# A nanobody against a ParB/Sulfiredoxin domain-containing protein

The target was a ParB/Sulfiredoxin domain-containing protein from Hyphomicrobiales.

Target sequence, possibly a single domain: MPYCLLPPTDLIPTEEVDARHVLELEDQIARAEYWKVPITAHKDALFIMDGHHRLAVAKRLQLKALPVVLLDYESVRVEAWRLGETITPEAIFAMARSGRKFPAKTTRHFFAAPLPECAIPLNDLRRATPP

Starting nanobody, numbered sequentially along the chain: EVQLVESGGGLVKPGGSLRLSCAASGFTVSSYNMFWFRQAPGKEREFVSAILDDGTTFYADSVKGRFTISRDNAKNSLYLQMNSLRAEDTAVYYCVTIPRDGGLRFMYWGQGTLVTVSS

A model of the two together, with the target as the first chain:
């Protein structure tokens, strides 16, 4: 499954992030000087399935685009992280539509196939690529 | 109502060129991020290129240096100049935008235009 390049502002986060983890991840990505792991998002509604902390890092680094794999719930299963909670795709759609967010570590997504790895230099994500 | 109408597809020999057009209505092309995607027979839809509302452009690795995305705000149109065409470029090409709809963002697709690269 190939990735596309989408601006961070076209993606809808549905979970809160841990600010300390965002800073740690930002440092790792900036030191590596490349982006390794695509974000996963719903193909129709563009809410994030996995990669909320990486989206926050992309915004902090002022990236113009990031790699995104677009998926649906025919190929992805979702569960709640916490015992006794129920999370359905419908609940995630509702959260995305409302502009509100679940607490961190609420949804857990399981992907049928390994996601593509990428090694995109950060500078290529900050600026226009020449024709 | 958002409408995207692609044109300019056809049959071309390897090494040839084509220019695809996308006429947009119901919105201003320069106010939205615009994209080209393609779908070869039996394959998943594939990102080709983007032009953001601020003019920043991006390309899939497979087309860098050969394809150029552009827009003409006066004609409210998006273009894809395709040079040095190869057999693997054979696909239906789609013009795409991401309008806002009730707090969500949906990819809106045109009907597509067929490009065939064959000897």
């Amino acid at each position: 499954m190939p990735y596309c390049l989408l601006p961070p502002t076209d993606l809808i986060p549905t979970e809160e992030v841990d600010a300390r983890h965002v800073l740690e991840l930002e440092d790792q990505i900036a030191r590596a000087e490349y982006w390794k792991v695509p974000i996963t998002a719903h193909k129709d509604a563009l809410f994030i399935m996995d990669g909320h902390h990486r989206l926050a890092v992309a915004k902090r680094l002022q990236l113009k685009a990031l790699p995104v794999v677009l998926l649906d719930y025919e190929s992805v299963r979702v569960e709640a992280w916490r015992l006794g909670e129920t999370i359905t795709p419908e609940a995630i759609f509702a959260m995305a539509r409302s502009g509100r967010k679940f607490p961190a570590k609420t949804t857990r997504h399981f992907f049928a196939a390994p996601l593509p790895e990428c090694a995109i230099p950060l500078n290529d994500l900050r600026r226009a690529t020449p024709p | 109502e958002v409408q995207l109408v692609e044109s300019g597809g056809g049959l071309v020999k390897p090494g040839g060129s084509l220019r695809l057009s996308c006429a947009a209505s119901g919105f201003t092309v320069s106010s939205y991020n615009m994209f080209w995607f393609r779908q070869a027979p039996g394959k998943e839809r594939e990102f080709v290129s983007a032009i953001l509302d601020d003019g920043t452009t991006f390309y899939a690795d497979s087309v860098k240096g050969r394809f150029t995305i552009s827009r003409d705000n006066a004609k409210n149109s998006l273009y894809l100049q395709m040079n040095s065409l190869r057999a693997e470029d054979t696909a239906v090409y789609y013009c795409v935008t991401i309008p806002r709809d009730g707090g969500l963002r949906f990819m809106y697709w045109g009907q597509g235009t067929l490009v065939t690269v064959s000897s």

All structures here were computed, so every effect on binding is a prediction rather than a measurement.

## CDR3 near target R97 and D10

The first step made the binder edit G103L in CDR3. When it was modeled, the complex was greatly destabilized. Glycine had only grazed target I12, A96 and R97, whereas leucine lay against R97 and S98. Binder R105 gained a salt bridge to target D10, but binder M107 lost contact with target L46. Glycine allows backbone shapes that other residues resist, so leucine may have distorted the loop. The starting design remained the template, the best design so far and the base for the next step.

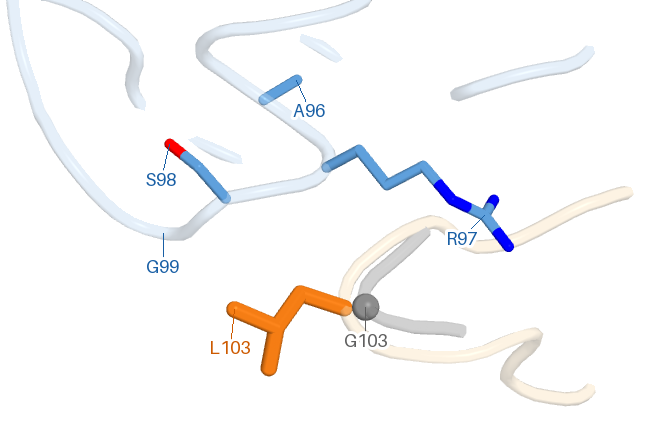
G103L beside target A96, R97 and S98, with the old side chain gray, the new one orange and target residues blue. Here and below, any dashes link polar atoms that lie close in one sampled model; the description keeps to bonds found in a majority of the models.

The next step was R105D, also in CDR3. This variant was predicted to bind far less tightly than the template. Arginine had hydrogen-bonded to the backbone of target T9 and rested against D10. The variant could not be placed reliably, so its contacts were unknown, but repulsion between the new aspartate and target D10 was a plausible cause.

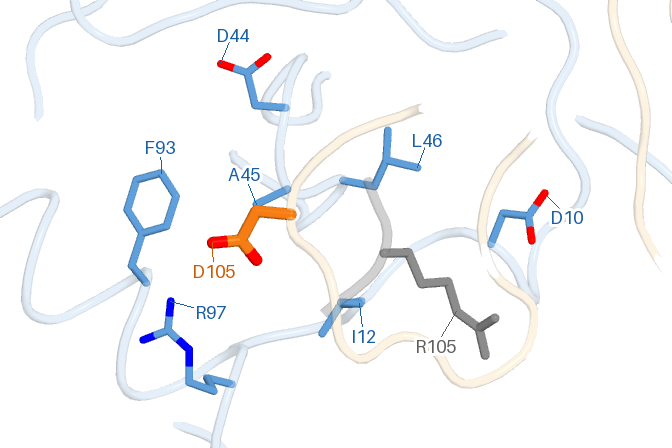
R105D, overlaid on the template's pose, near target D10, I12, D44 and L46.

## CDR2 beside target K64

Adding T56D to the binder's CDR2 was predicted to tighten binding. Threonine had touched target A128; aspartate kept that contact and added a salt bridge to target K64. Binder D54 already paired with this lysine, and a second carboxylate near its positive charge probably explained the gain. T56D was carried into the template.

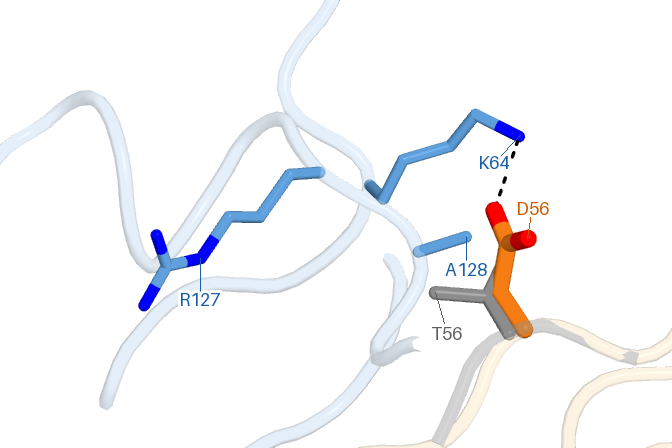
T56D with target K64, R127 and A128.

## Along CDR3

The following step combined G102L/G103L/R105D. In the model, the complex was strongly destabilized. Both glycines had brushed target R97, but neither leucine found a lasting contact, and binder L104 lost R97 as well. Aspartate at 105 gave up arginine's contacts with target T9, D10 and I12 and only skimmed D44 and A45. Two of these edits had already fared badly alone, so the step revealed little about G102L.

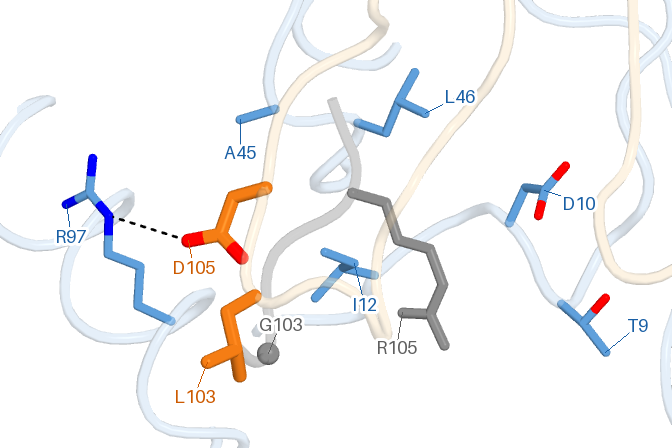
R105D and G103L with target T9, D10, I12 and R97.

The M107V variant, edited farther along CDR3, was predicted to bind much less tightly than the template. Methionine had reached two target leucines, L46 and L70. The shorter, branched valine kept L46 but met the acidic D44 in place of L70. Elsewhere, binder I98 lost target D10, while binder F58 picked up target A128. Methionine's length and flexibility seemed to matter for spanning the two leucines.

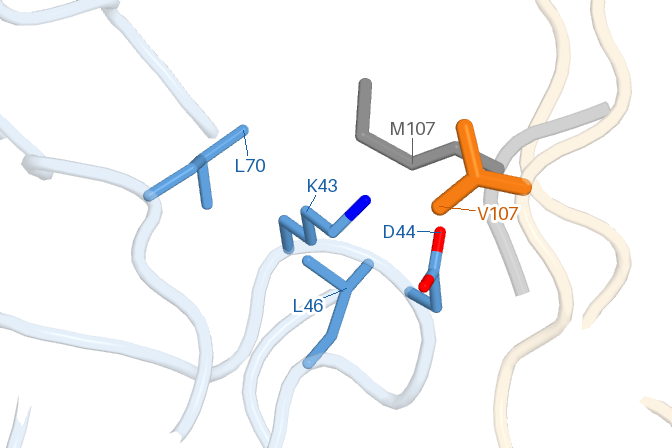
M107V among target K43, D44, L46 and L70.

## The CDR2 aspartates and CDR3 glycines

Putting D56I into the binder was expected to weaken binding. Isoleucine lay against target K64 and R127, replacing aspartate's salt bridge to K64 and its contact with A128. Aspartate had now outperformed both threonine and isoleucine, which suggested that charge pairing was worth more here than nonpolar contact. The template kept D56.

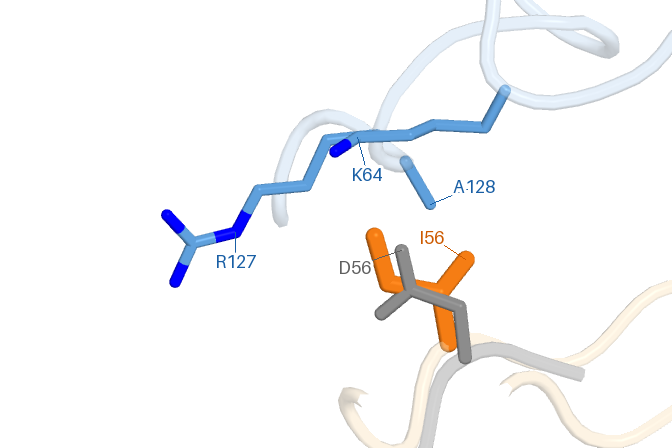
D56I with target K64, R127 and A128.

When D54Y/G102A/G103W was modeled, the complex became far less stable. Position 54 lost its salt bridge to target K64, and neither the tyrosine there nor the alanine at 102 made a persistent contact. Tryptophan at 103 leaned on target R97. The lost charge pair, a distorted CDR3 or both could have been responsible, and none of the edits was kept.

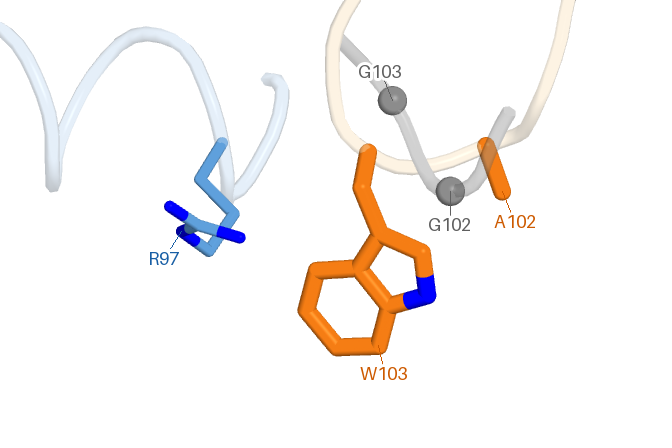
G103W and G102A beside target R97.

## CDR3 around target A45 and L46

The next step, F106I, gave a variant predicted to bind more tightly than the template. Phenylalanine had contacted target D44 and A45. Isoleucine touched only A45, and binder L104 now reached that alanine too. A smaller aliphatic side chain may have let the loop settle while taking a ring away from the charged D44. F106I joined T56D in the template.

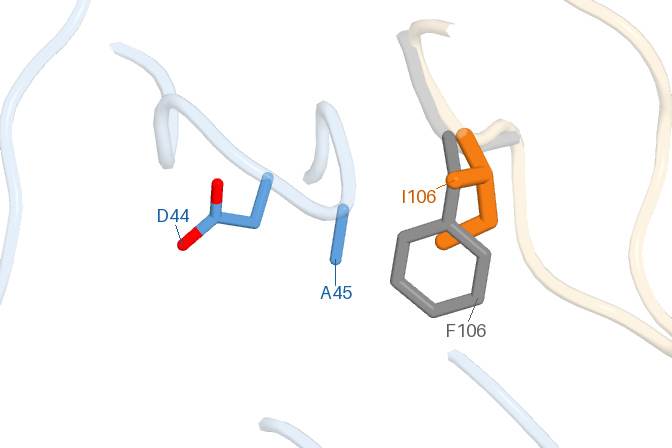
F106I beside target D44 and A45.

Adding R105F to this template was predicted to make binding much weaker. Phenylalanine preserved arginine's packing against target D10, I12 and L46, but could supply neither the hydrogen bond to the T9 backbone nor the salt bridge that arginine made to D10 in this template. Binder L104 also lost target I12, and binder I106 lost target A45. Either the missing polar bonds or an awkward fit of the rigid ring could have contributed.

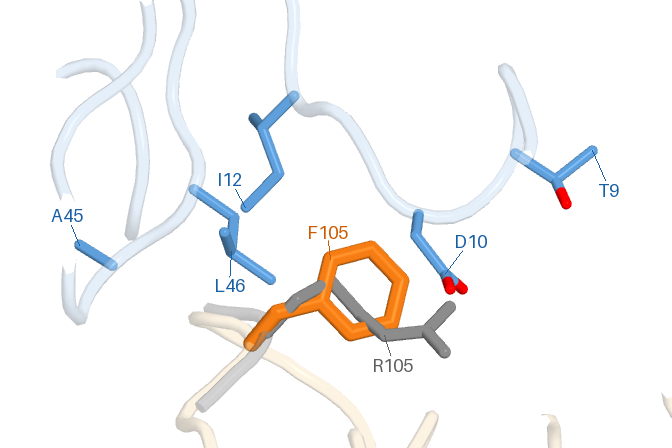
R105F with target T9, D10, I12 and L46.

Modeling I106Y destabilized the complex. Like the original phenylalanine, tyrosine touched target D44 as well as A45, and binder L104 lost its contact with target I12. Both aromatic residues had now trailed isoleucine, supporting the inference that this spot suited a more compact side chain. I106 stayed.

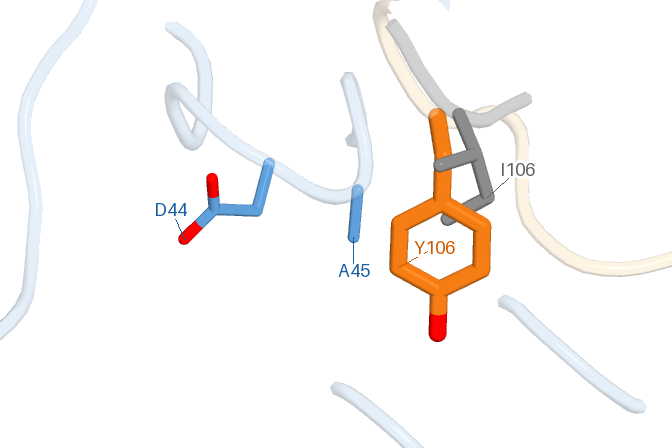
I106Y beside target D44 and A45.

## CDR1

The S31D variant was predicted to bind about as tightly as the template. Neither serine nor aspartate at this CDR1 position held a contact with the target, so the new charge apparently had no partner. The edit was not kept at this step.

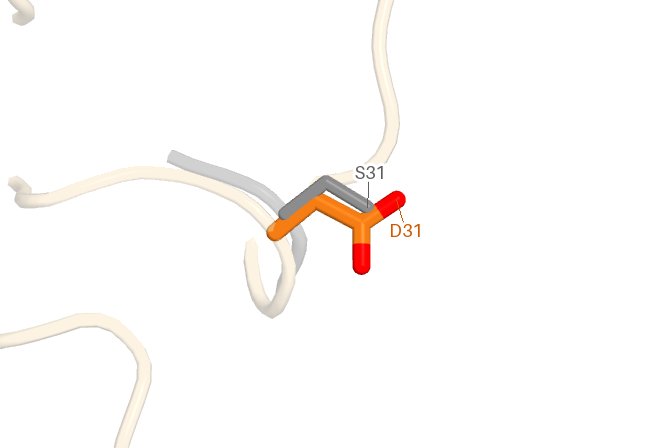
S31D, with no target residue near enough to be drawn.

## CDR3 against target A96 and R97

Introducing L104Y was expected to weaken binding greatly. Leucine had nestled among target I12, A45, A96 and R97, whereas tyrosine retained only R97. The losses spread along the loop: binder R105, I106 and M107 lost target L46, A45 and L70, respectively. The larger, hydroxyl-bearing ring probably fitted this mostly nonpolar site poorly and displaced its neighbors.

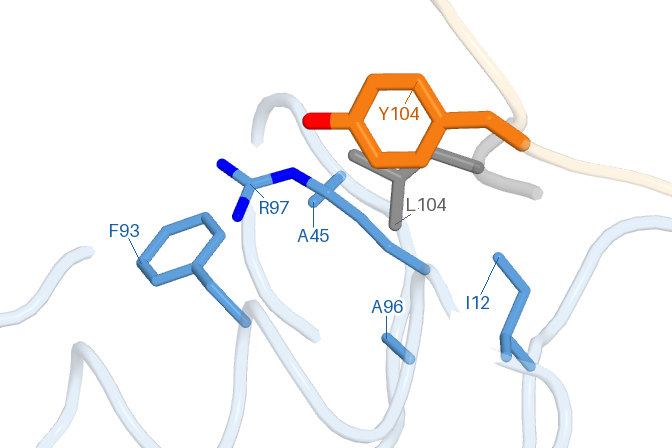
L104Y among target I12, A45, F93, A96 and R97.

## Across the three loops

The next step edited every CDR with F35Y/L52K/R105L. The modeled complex was severely destabilized. In the template, binder F35 had covered target L6 and P7, binder L52 had met target P7 and K64, and binder R105 had bonded to target T9 and D10. No trustworthy arrangement emerged for the variant, so contacts could not explain the loss, and no single edit could be blamed.

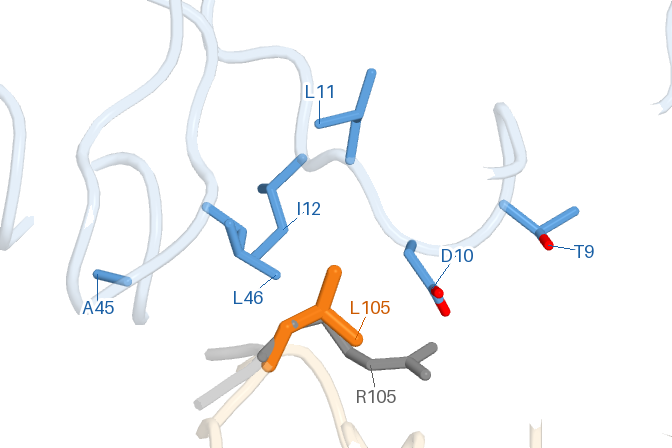
R105L, overlaid on the template's pose, near target D10, L11, I12 and L46.

The D53R variant, edited in CDR2, had about the same predicted affinity as the template. Neither side chain engaged the target consistently, which probably explained why even a charge reversal mattered so little. The template kept D53.

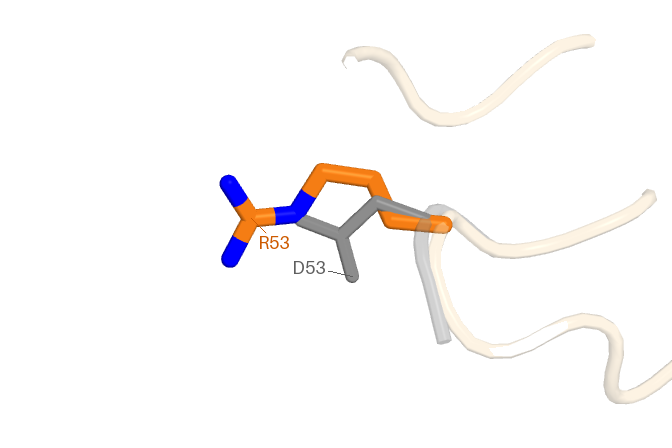
D53R, with no target residue within drawing distance.

Adding S31D/P99K/R105L to the binder was predicted to make binding tighter. Positions 31 and 99 had no lasting target contact before or after. Leucine at 105 gave up arginine's hydrogen bond and salt bridge, kept the packing against target D10, I12 and L46, and added L11. Meanwhile, binder L104 lost target I12 and binder I106 lost target A45.

A good aliphatic fit at 105 was one possible explanation, and arginine's polar bonds were evidently dispensable in this setting. However, R105L was never tried alone and had also appeared in an unfavorable combination. S31D alone had been neutral, but replacing proline 99 could have reshaped CDR3 without touching the target. All three edits entered the template, with the credit belonging to the set.

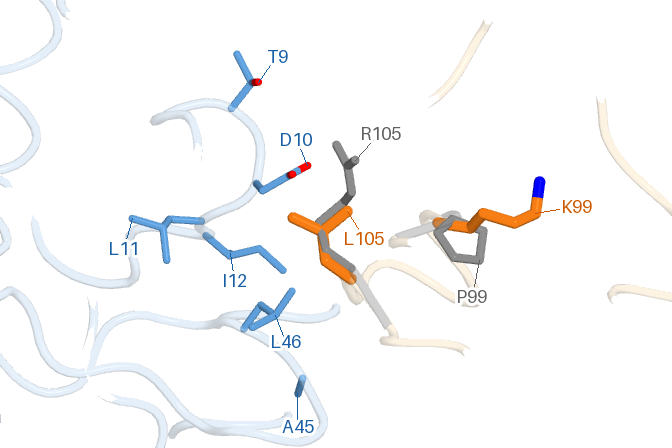
R105L and P99K with target D10, L11, I12 and L46.

When L52Y/G102Q/L104W was modeled on the new template, the complex was greatly destabilized. Tyrosine at 52 kept target P7, added A65 and hydrogen-bonded to the L5 backbone. Binder E46 gained target P2, and binder T57 and Y59 gained target T129, the former through a backbone hydrogen bond.

Against those gains, glutamine at 102 lost glycine's faint contact with target R97, and tryptophan at 104 kept R97 but lost A45 and A96. Binder F58 lost target K64, and binder M107 lost target L70. The resemblance to L104Y suggested that a large ring at 104 was again costly, although this step did not isolate it.

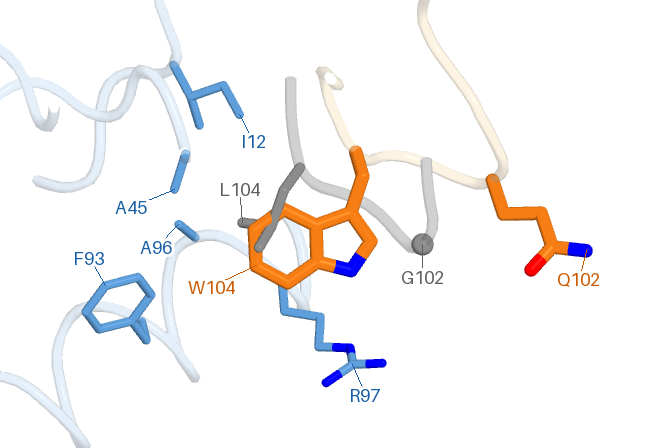
L104W and G102Q with target I12, A45, A96 and R97.

The F58M/L105F/M107Y variant was predicted to bind far less tightly than the template. Binder F58 had rested on target L5, K64 and A65, binder L105 on target D10, L11, I12 and L46, and binder M107 on target L46 and L70. The variant's placement was too uncertain to show what replaced these contacts. The result agreed with phenylalanine's earlier poor showing at 105, but any of the edits could have contributed, and all were dropped.

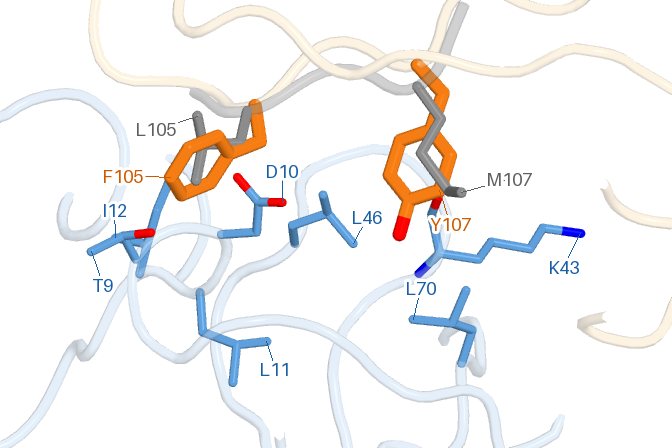
L105F and M107Y, overlaid on the template's pose, near target D10, I12, L46 and L70.

## The whole interface

The best design overall carried S31D/T56D/P99K/R105L/F106I. It was predicted to bind far better than the starting nanobody, and its interface was modeled with confidence.

Final sequence: EVQLVESGGGLVKPGGSLRLSCAASGFTVSDYNMFWFRQAPGKEREFVSAILDDGDTFYADSVKGRFTISRDNAKNSLYLQMNSLRAEDTAVYYCVTIKRDGGLLIMYWGQGTLVTVSS

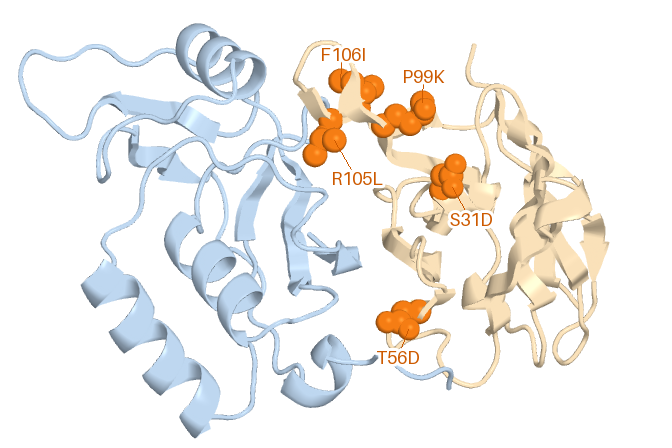
The final complex, with the target pale blue, the binder pale orange and side chains that differ from the start shown as orange spheres.

## What the target wanted from a binder

The predictions favored acidic side chains at binder positions 54 and 56, both paired with target K64; the evidence was most direct for 56. In CDR3 they favored nonaromatic, hydrophobic residues: leucine at 104 against target A45, A96 and R97, isoleucine at 106, and a methionine at 107 long enough to span target L46 and L70. Position 105 accommodated arginine or, alongside S31D/P99K, a leucine lying against target D10, L11, I12 and L46.

Other modeled contacts supported the interface but were never tested individually. Binder F35, F37, F47, L52 and F58 covered the target stretch from C4 to P7, binder N33 and I98 met target D10, and the binder's own K64 formed a salt bridge with target D124.

The predictions argued against aromatic rings at binder positions 104 to 106, aspartate at 105, shortening 107 to valine, and bulky replacements for G103. Single charge edits at 31 and 53, which had no steady partner on the target, made little predicted difference.